How does a nanobody hold a surface where exposed backbone, polar side chains, charges and hydrophobic rings lie side by side? Hydrogen-bonding groups need partners once their water is stripped away, while rings need a close fit. The target posing this problem is the large ribosomal subunit protein bL25 from Enterobacterales, at a site built mostly from strands and a loop. All structures and binding effects here are computed, not measured.

Target sequence: MFTINAMKRTSKGKGSNRRLRASNKFPAVIYGGKESAIPITLEQETLINIQKNIDFYREILKLVVDNQEIKVKVQAVQRHPFKPKFYHIDFIRI

Starting nanobody: EVQLVESGGGLVQPGRSLTLSCAASGFDIGGETMGWYRQAPGKQRELVAAIGLIRTKYADSVKGRFTISRDNAKNSIYLQMNSLRPEDTALYYCAIIHASWSDIDGDDGDNYWGQGTQVTVSS

Folding the sequences together gives this model.
């Protein structure tokens, strides 16, 4: 089971996402279940390394957000066409 | 080189079924958001169905008749088309969708496309 540290995003809008990607991070979101969606930020290098293992896409993951563990699965991934970089990830609560 | 190869198109009578296949090569579809689009003559290309790892999305015009599926072991997606109508006549494209799930209906300019397979529904 992978454990991934994430930070909540409180900023919204075009400028905030541009700054994230400039610092080698990218936006993601946690949704599903009874609770509200949680917008988060992830680090590119961490996710690029983890996703080399196909189990990343198959298994339940733990996201650590503000010291809380949230069990999720990858719901959808969006990447740049010719670069090993994530644009956005959707996670769904288990 | 990334390639998407569609197959399974053809000429069928109304009410019949077809299954479209899309095999990806040069790229592991993994958790990528994938979809089927179609373009009828003189119309804009439209989303037919999209699939993530868990959820699917369909155009209203095909709900209940079409089913998208994925098989990551075969690096492929499929479109089962039942109860075909003449209005379903179009060139069908497989795509890797480069938009977040909530924006799938938006600009498709960053999508990676196959060459398409023709589906013709006629008496």
């Amino acid at each position: 089971m992978f454990t991934i540290n994430a930070m909540k995003r409180t900023s919204k809008g075009k400028g905030s996402n541009r700054r994230l990607r400039a610092s080698n991070k990218f936006p993601a979101v946690i949704y599903g279940g009874k609770e509200s969606a949680i917008p988060i930020t992830l680090e590119q290098e961490t996710l690029i390394n983890i996703q080399k293992n196909i189990d990343f896409y198959r298994e339940i993951l733990k996201l650590v957000v503000d010291n809380q563990e949230i069990k999720v699965k990858v719901q959808a991934v969006q990447r740049h066409p010719f670069k090993p970089k994530f644009y956005h990830i959707d996670f769904i609560r288990i | 080189e990334v390639q998407l190869v569609e197959s399974g198109g053809g000429l069928v009578q109304p009410g019949r079924s077809l299954t479209l296949s899309c095999a990806a090569s040069g790229f592991d579809i993994g958790g990528e958001t994938m979809g089927w689009y179609r373009q009828a003559p003189g119309k804009q290309r439209e989303l037919v169905a999209a699939i993530g790892l868990i959820r699917t999305k369909y155009a209203d015009s095909v709900k209940g008749r079409f089913t998208i599926s994925r098989d990551n072991a075969k690096n492929s997606i499929y479109l089962q088309m039942n109860s075909l109508r003449p209005e379903d006549t179009a060139l069908y494209y497989c795509a890797i969708i480069h938009a977040s799930w909530s924006d799938i209906d938006g600009d498709d300019g960053d999508n990676y496309w196959g060459q398409g397979t023709q589906v013709t529904v006629s008496s």

Each mutant is made from the baseline, the best design so far, and compared with it.

Does pairing T33V with G52K improve binding, or is it a liability?

Prediction: A severe liability. In the baseline, T33 in CDR1 hydrogen-bonds to target Q78 and the V77 backbone, while G52 in CDR2 grazes target Q75 and A76. The mutant cannot be placed reliably. Valine lacks threonine's hydroxyl and lysine may crowd the strand, but their effects cannot be separated.

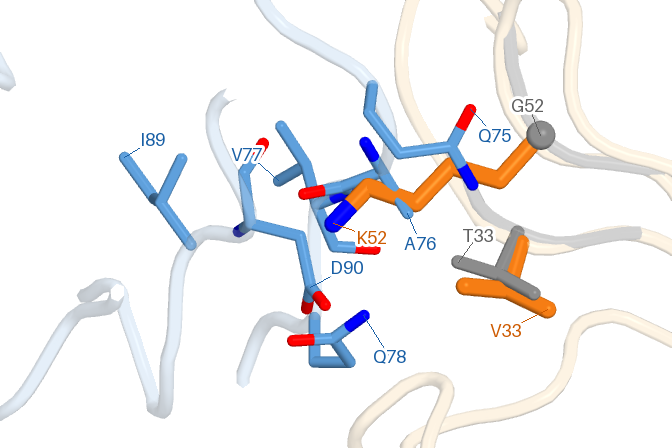
T33V and G52K laid onto the baseline pose near target Q75, A76, V77 and Q78, with old side chains gray, new ones orange and target residues blue. Here and below, any dashes link polar atoms that lie close in one sampled model; the text goes by what most predictions agree on, which may be fewer bonds.

Can you say whether H98M improves affinity for the target?

Prediction: Yes, affinity improves greatly. In CDR3, H98 hydrogen-bonds to the backbone of target R79 and rests against P81. Methionine instead lies against target R79 and Y87, suggesting that a flexible, nonpolar chain fits better. Binder Y112 also gains contact with target F82, although binder G31 loses its backbone bond to target V77. H98M joins the baseline.

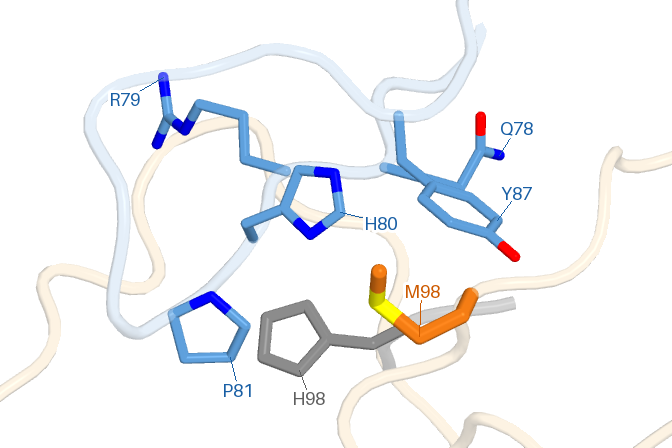
H98M beside target R79, P81 and Y87.

Is the mutant with D28Y and M98F better, worse or tied?

Prediction: Far worse. D28 in CDR1 has no lasting target contact, whereas binder M98 sits against target R79 and Y87. No dependable complex emerges. A rigid ring at 98 is the likelier cause, though D28Y may contribute.

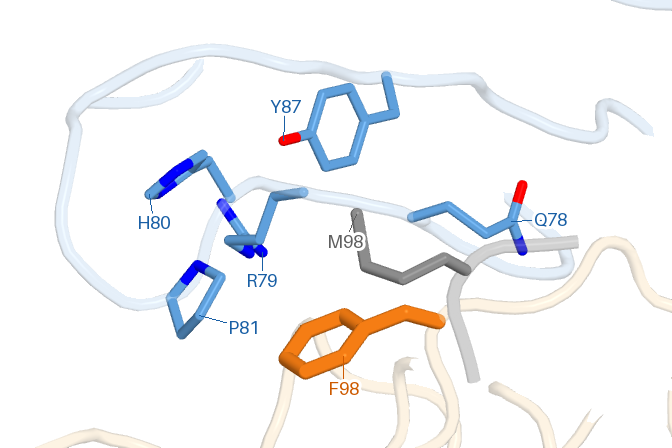
M98F beside target R79, H80 and Y87.

Could I54L cost the binder some of its grip?

Prediction: No, the grip stays about the same. Either isomer at this CDR2 position leans on target Q75 and hydrogen-bonds to it through the binder's backbone, which may explain the tolerance. Binder R55 loses contact with target Y31 at no evident cost. The baseline keeps I54.

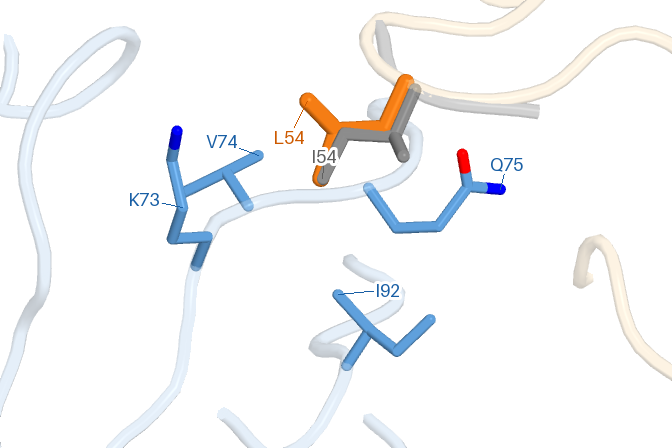
I54L beside target K73, Q75 and I92.

True or false: relative to the baseline, would E32W favor binding?

Prediction: False; it disfavors binding. E32 in CDR1 forms a salt bridge with target R79 and hydrogen-bonds to its backbone. Tryptophan spreads across target R79, H80 and P81 but makes neither bond, and binder T33 loses its bond to target Q78. The broader contact apparently fails to repay these losses.

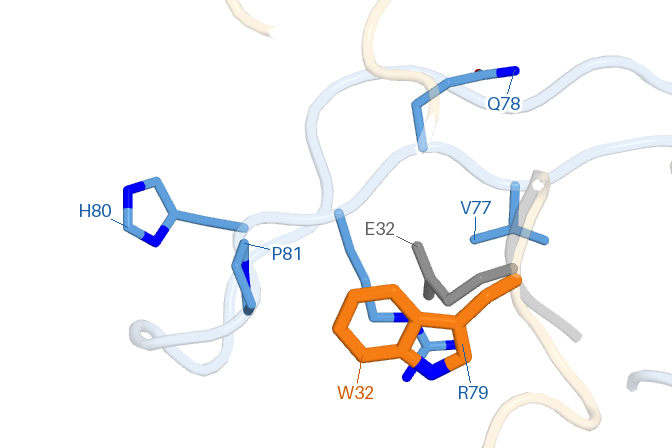
E32W beside target R79, H80 and P81.

M98W: keep or toss?

Prediction: Toss; binding worsens sharply. Methionine's fit against target R79 and Y87 gives way to a complex too uncertain to interpret. The large indole plausibly needs more room than this CDR3 position offers.

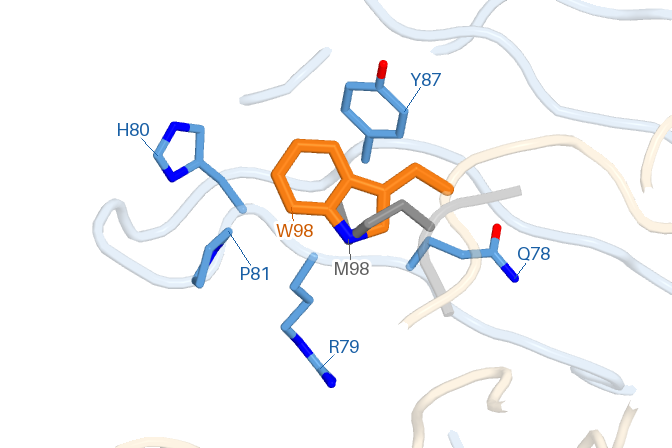
M98W beside target Q78, R79 and Y87.

Do E32Y and S100R together improve binding, or are they a liability?

Prediction: They improve binding. Binder Y32 gives up the salt bridge but lies against target R79 and P81, and aromatic rings generally pair well with arginine and proline. Binder I96 also reaches that proline. In CDR3, R100 keeps serine's contact with target H88 while bringing a positive charge near target R9. Neither edit can claim the gain alone, and both enter the baseline.

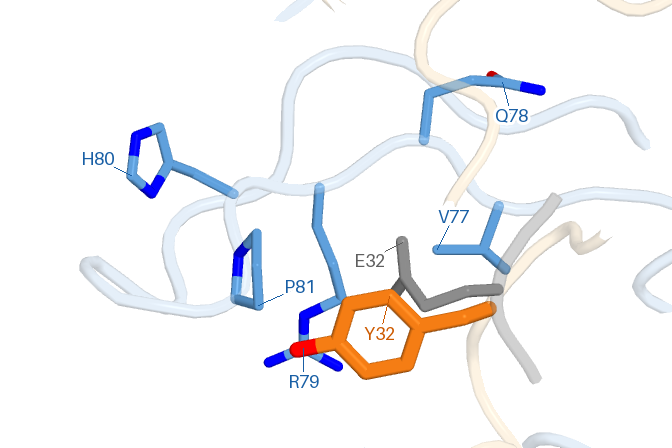
E32Y beside target R79, H80 and P81.

Would you expect Y32E with I54V to improve affinity?

Prediction: No, affinity drops. Glutamate restores the salt bridge to target R79, but binder positions 32 and 96 both lose target P81, and binder T33 loses its bonds to the target V77 backbone. Binder V54 holds target Q75 and trades K73 for I92. The CDR1 changes may explain the drop, though valine could share the blame.

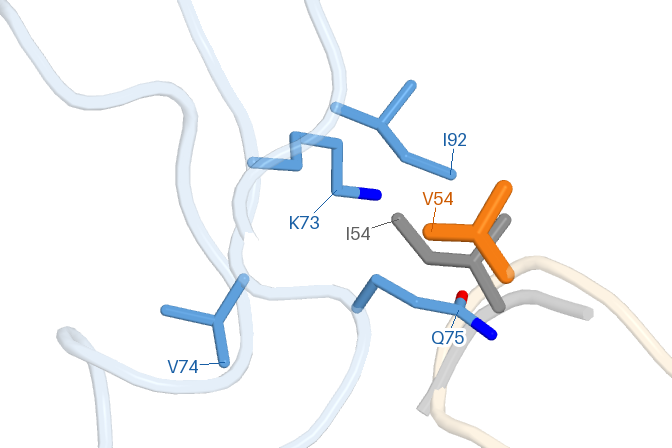
I54V beside target K73, Q75 and I92.

Which tag fits R100Q: better, worse or tie?

Prediction: Better. Glutamine stays against target H88 without placing a like charge near target R9, probably relieving repulsion. Next door, the backbone of binder W101 regains a hydrogen bond to target D90. R100Q is carried forward.

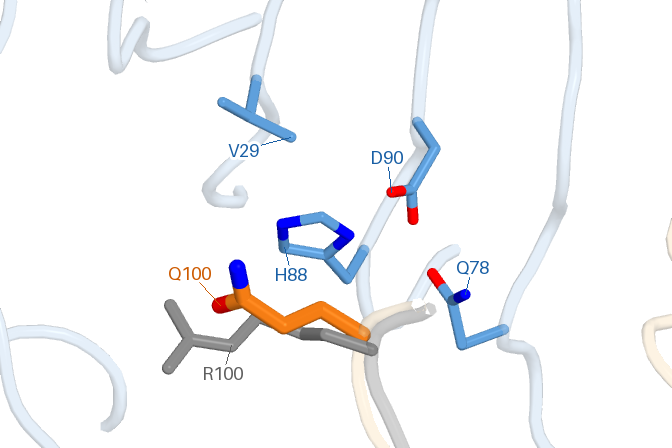
R100Q beside target V29, H88 and D90.

Could W101N loosen the binder's hold?

Prediction: Yes, considerably. W101 in CDR3 bonds to target D90 through its backbone, and the mutant has no trustworthy placement. Asparagine has the same backbone, so that contact does not explain the result. Perhaps the indole helps shape the loop.

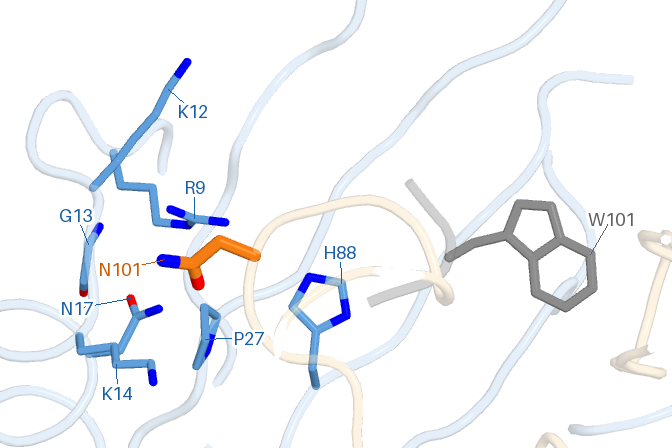
W101N laid onto the baseline pose near target R9, K14 and H88.

True or false: does L53D favor binding over the baseline?

Prediction: False; it strongly disfavors binding. L53 in CDR2 nestles against target Y57, V74 and Q75 and pairs with the Q75 backbone. The mutant finds no convincing position, probably because aspartate puts a charge in a largely hydrophobic spot, where shedding water is costly.

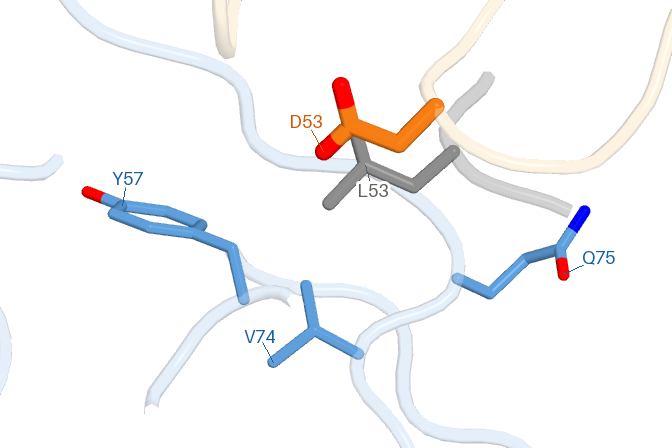
L53D beside target Y57, V74 and Q75.

Keep or toss M98S?

Prediction: Toss; binding is much weaker. In this baseline, binder M98 spans target R79, H80 and Y87, whereas serine only brushes target Q78 and Y87. Binder D110 also loses its hydrogen bond to that tyrosine. Serine seems too short and polar to fill the space.

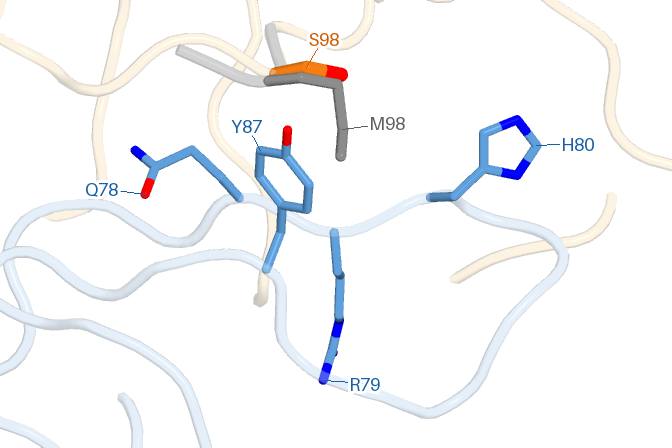
M98S beside target Q78, R79, H80 and Y87.

Is Y32D a help to binding or a liability?

Prediction: A liability. Aspartate gains a salt bridge with target R79 but leaves P81. Although CDR1 picks up hydrogen bonds, CDR3 loses its links to target K14, Y87 and D90. This single edit suggests that tyrosine's fit is worth more here than aspartate's charge.

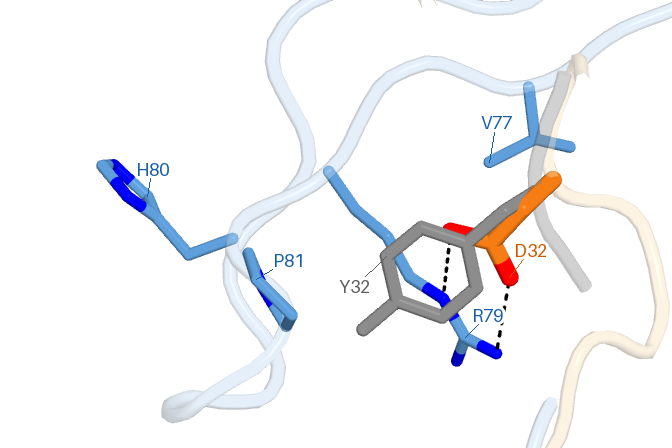
Y32D beside target V77, R79 and P81.

Can you tell whether T33F with Y112S raises affinity?

Prediction: No, affinity falls steeply. Binder T33 bonds to the target V77 backbone, and Y112 in CDR3 meets target F82. The mutant yields no reliable complex. Phenylalanine may obstruct the backbone pairing, serine may forfeit the aromatic contact, or both.

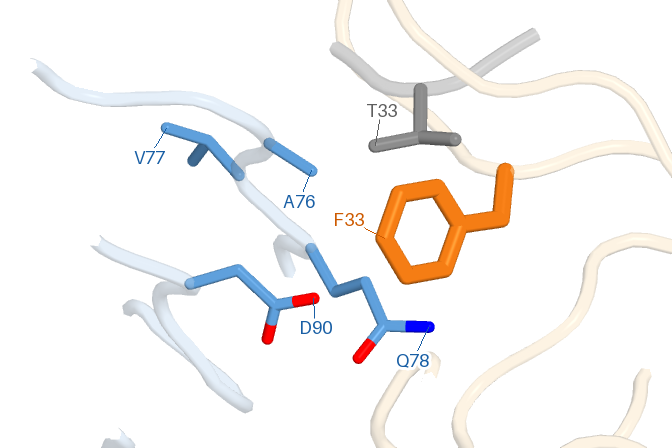
T33F beside target A76, V77 and Q78.

Better, worse or tie: where does A99Y fall?

Prediction: Worse. The backbone of A99 in CDR3 hydrogen-bonds to target Q78, while tyrosine loses that bond and scarcely reaches the residue. Its bulk may shift the loop, and added CDR2 contacts with target Q75 and I92 do not appear to compensate.

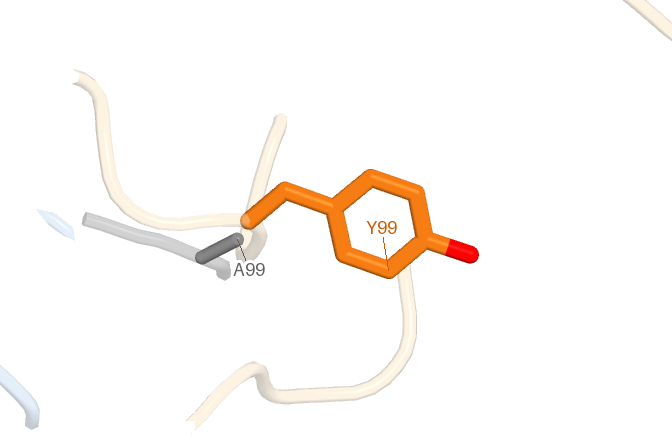
A99Y, with no target residue close enough to be drawn.

Might Q100N cost the binder some grip?

Prediction: Yes, the grip loosens. Both amides touch target H88, but with asparagine, binder W101 and D110 lose their hydrogen bonds to target D90 and Y87, respectively. Binder T33 does gain one to target Q78. A chain one carbon shorter may seat CDR3 less well.

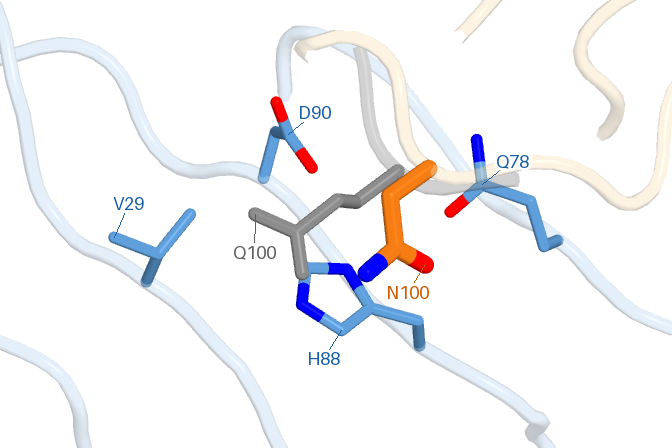
Q100N beside target Q78, H88 and D90.

The best design of the series carries E32Y, H98M and S100Q relative to the start, and is predicted to bind far better, with a confidently modelled interface.

Final sequence: EVQLVESGGGLVQPGRSLTLSCAASGFDIGGYTMGWYRQAPGKQRELVAAIGLIRTKYADSVKGRFTISRDNAKNSIYLQMNSLRPEDTALYYCAIIMAQWSDIDGDDGDNYWGQGTQVTVSS

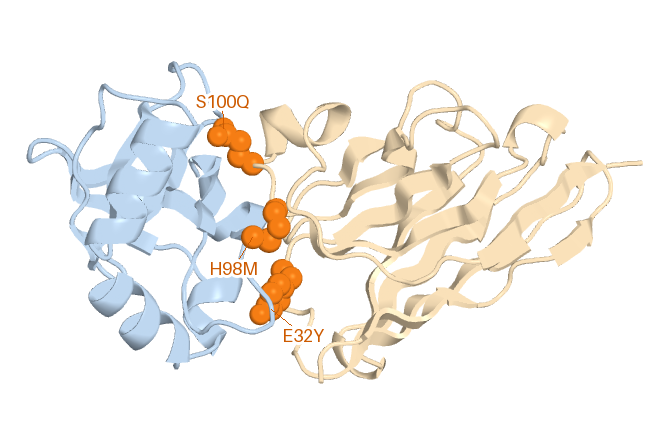
The final complex, with the target pale blue, the binder pale orange and side chains that differ from the start as orange spheres.

The predictions favor a binder that pairs its backbone with the target strand at Q75 and V77 and covers the adjoining loop from R79 to F82. Binder L53 and T33 supply the pairing, with leucine also filling a hydrophobic spot, while position 54 accepts isoleucine or leucine. Against the loop, they favor tyrosine at binder position 32 and slender, flexible methionine at 98, with binder Y112 meeting target F82. Further along CDR3, they prefer small alanine at 99, neutral glutamine at 100 and tryptophan at 101.

In the binder, they disfavor rings or serine at 98, aspartate at 53, aspartate or tryptophan at 32, tyrosine at 99, arginine or asparagine at 100, and asparagine at 101. Replacing binder T33, G52 or Y112 also looks risky, although that evidence comes only from paired edits.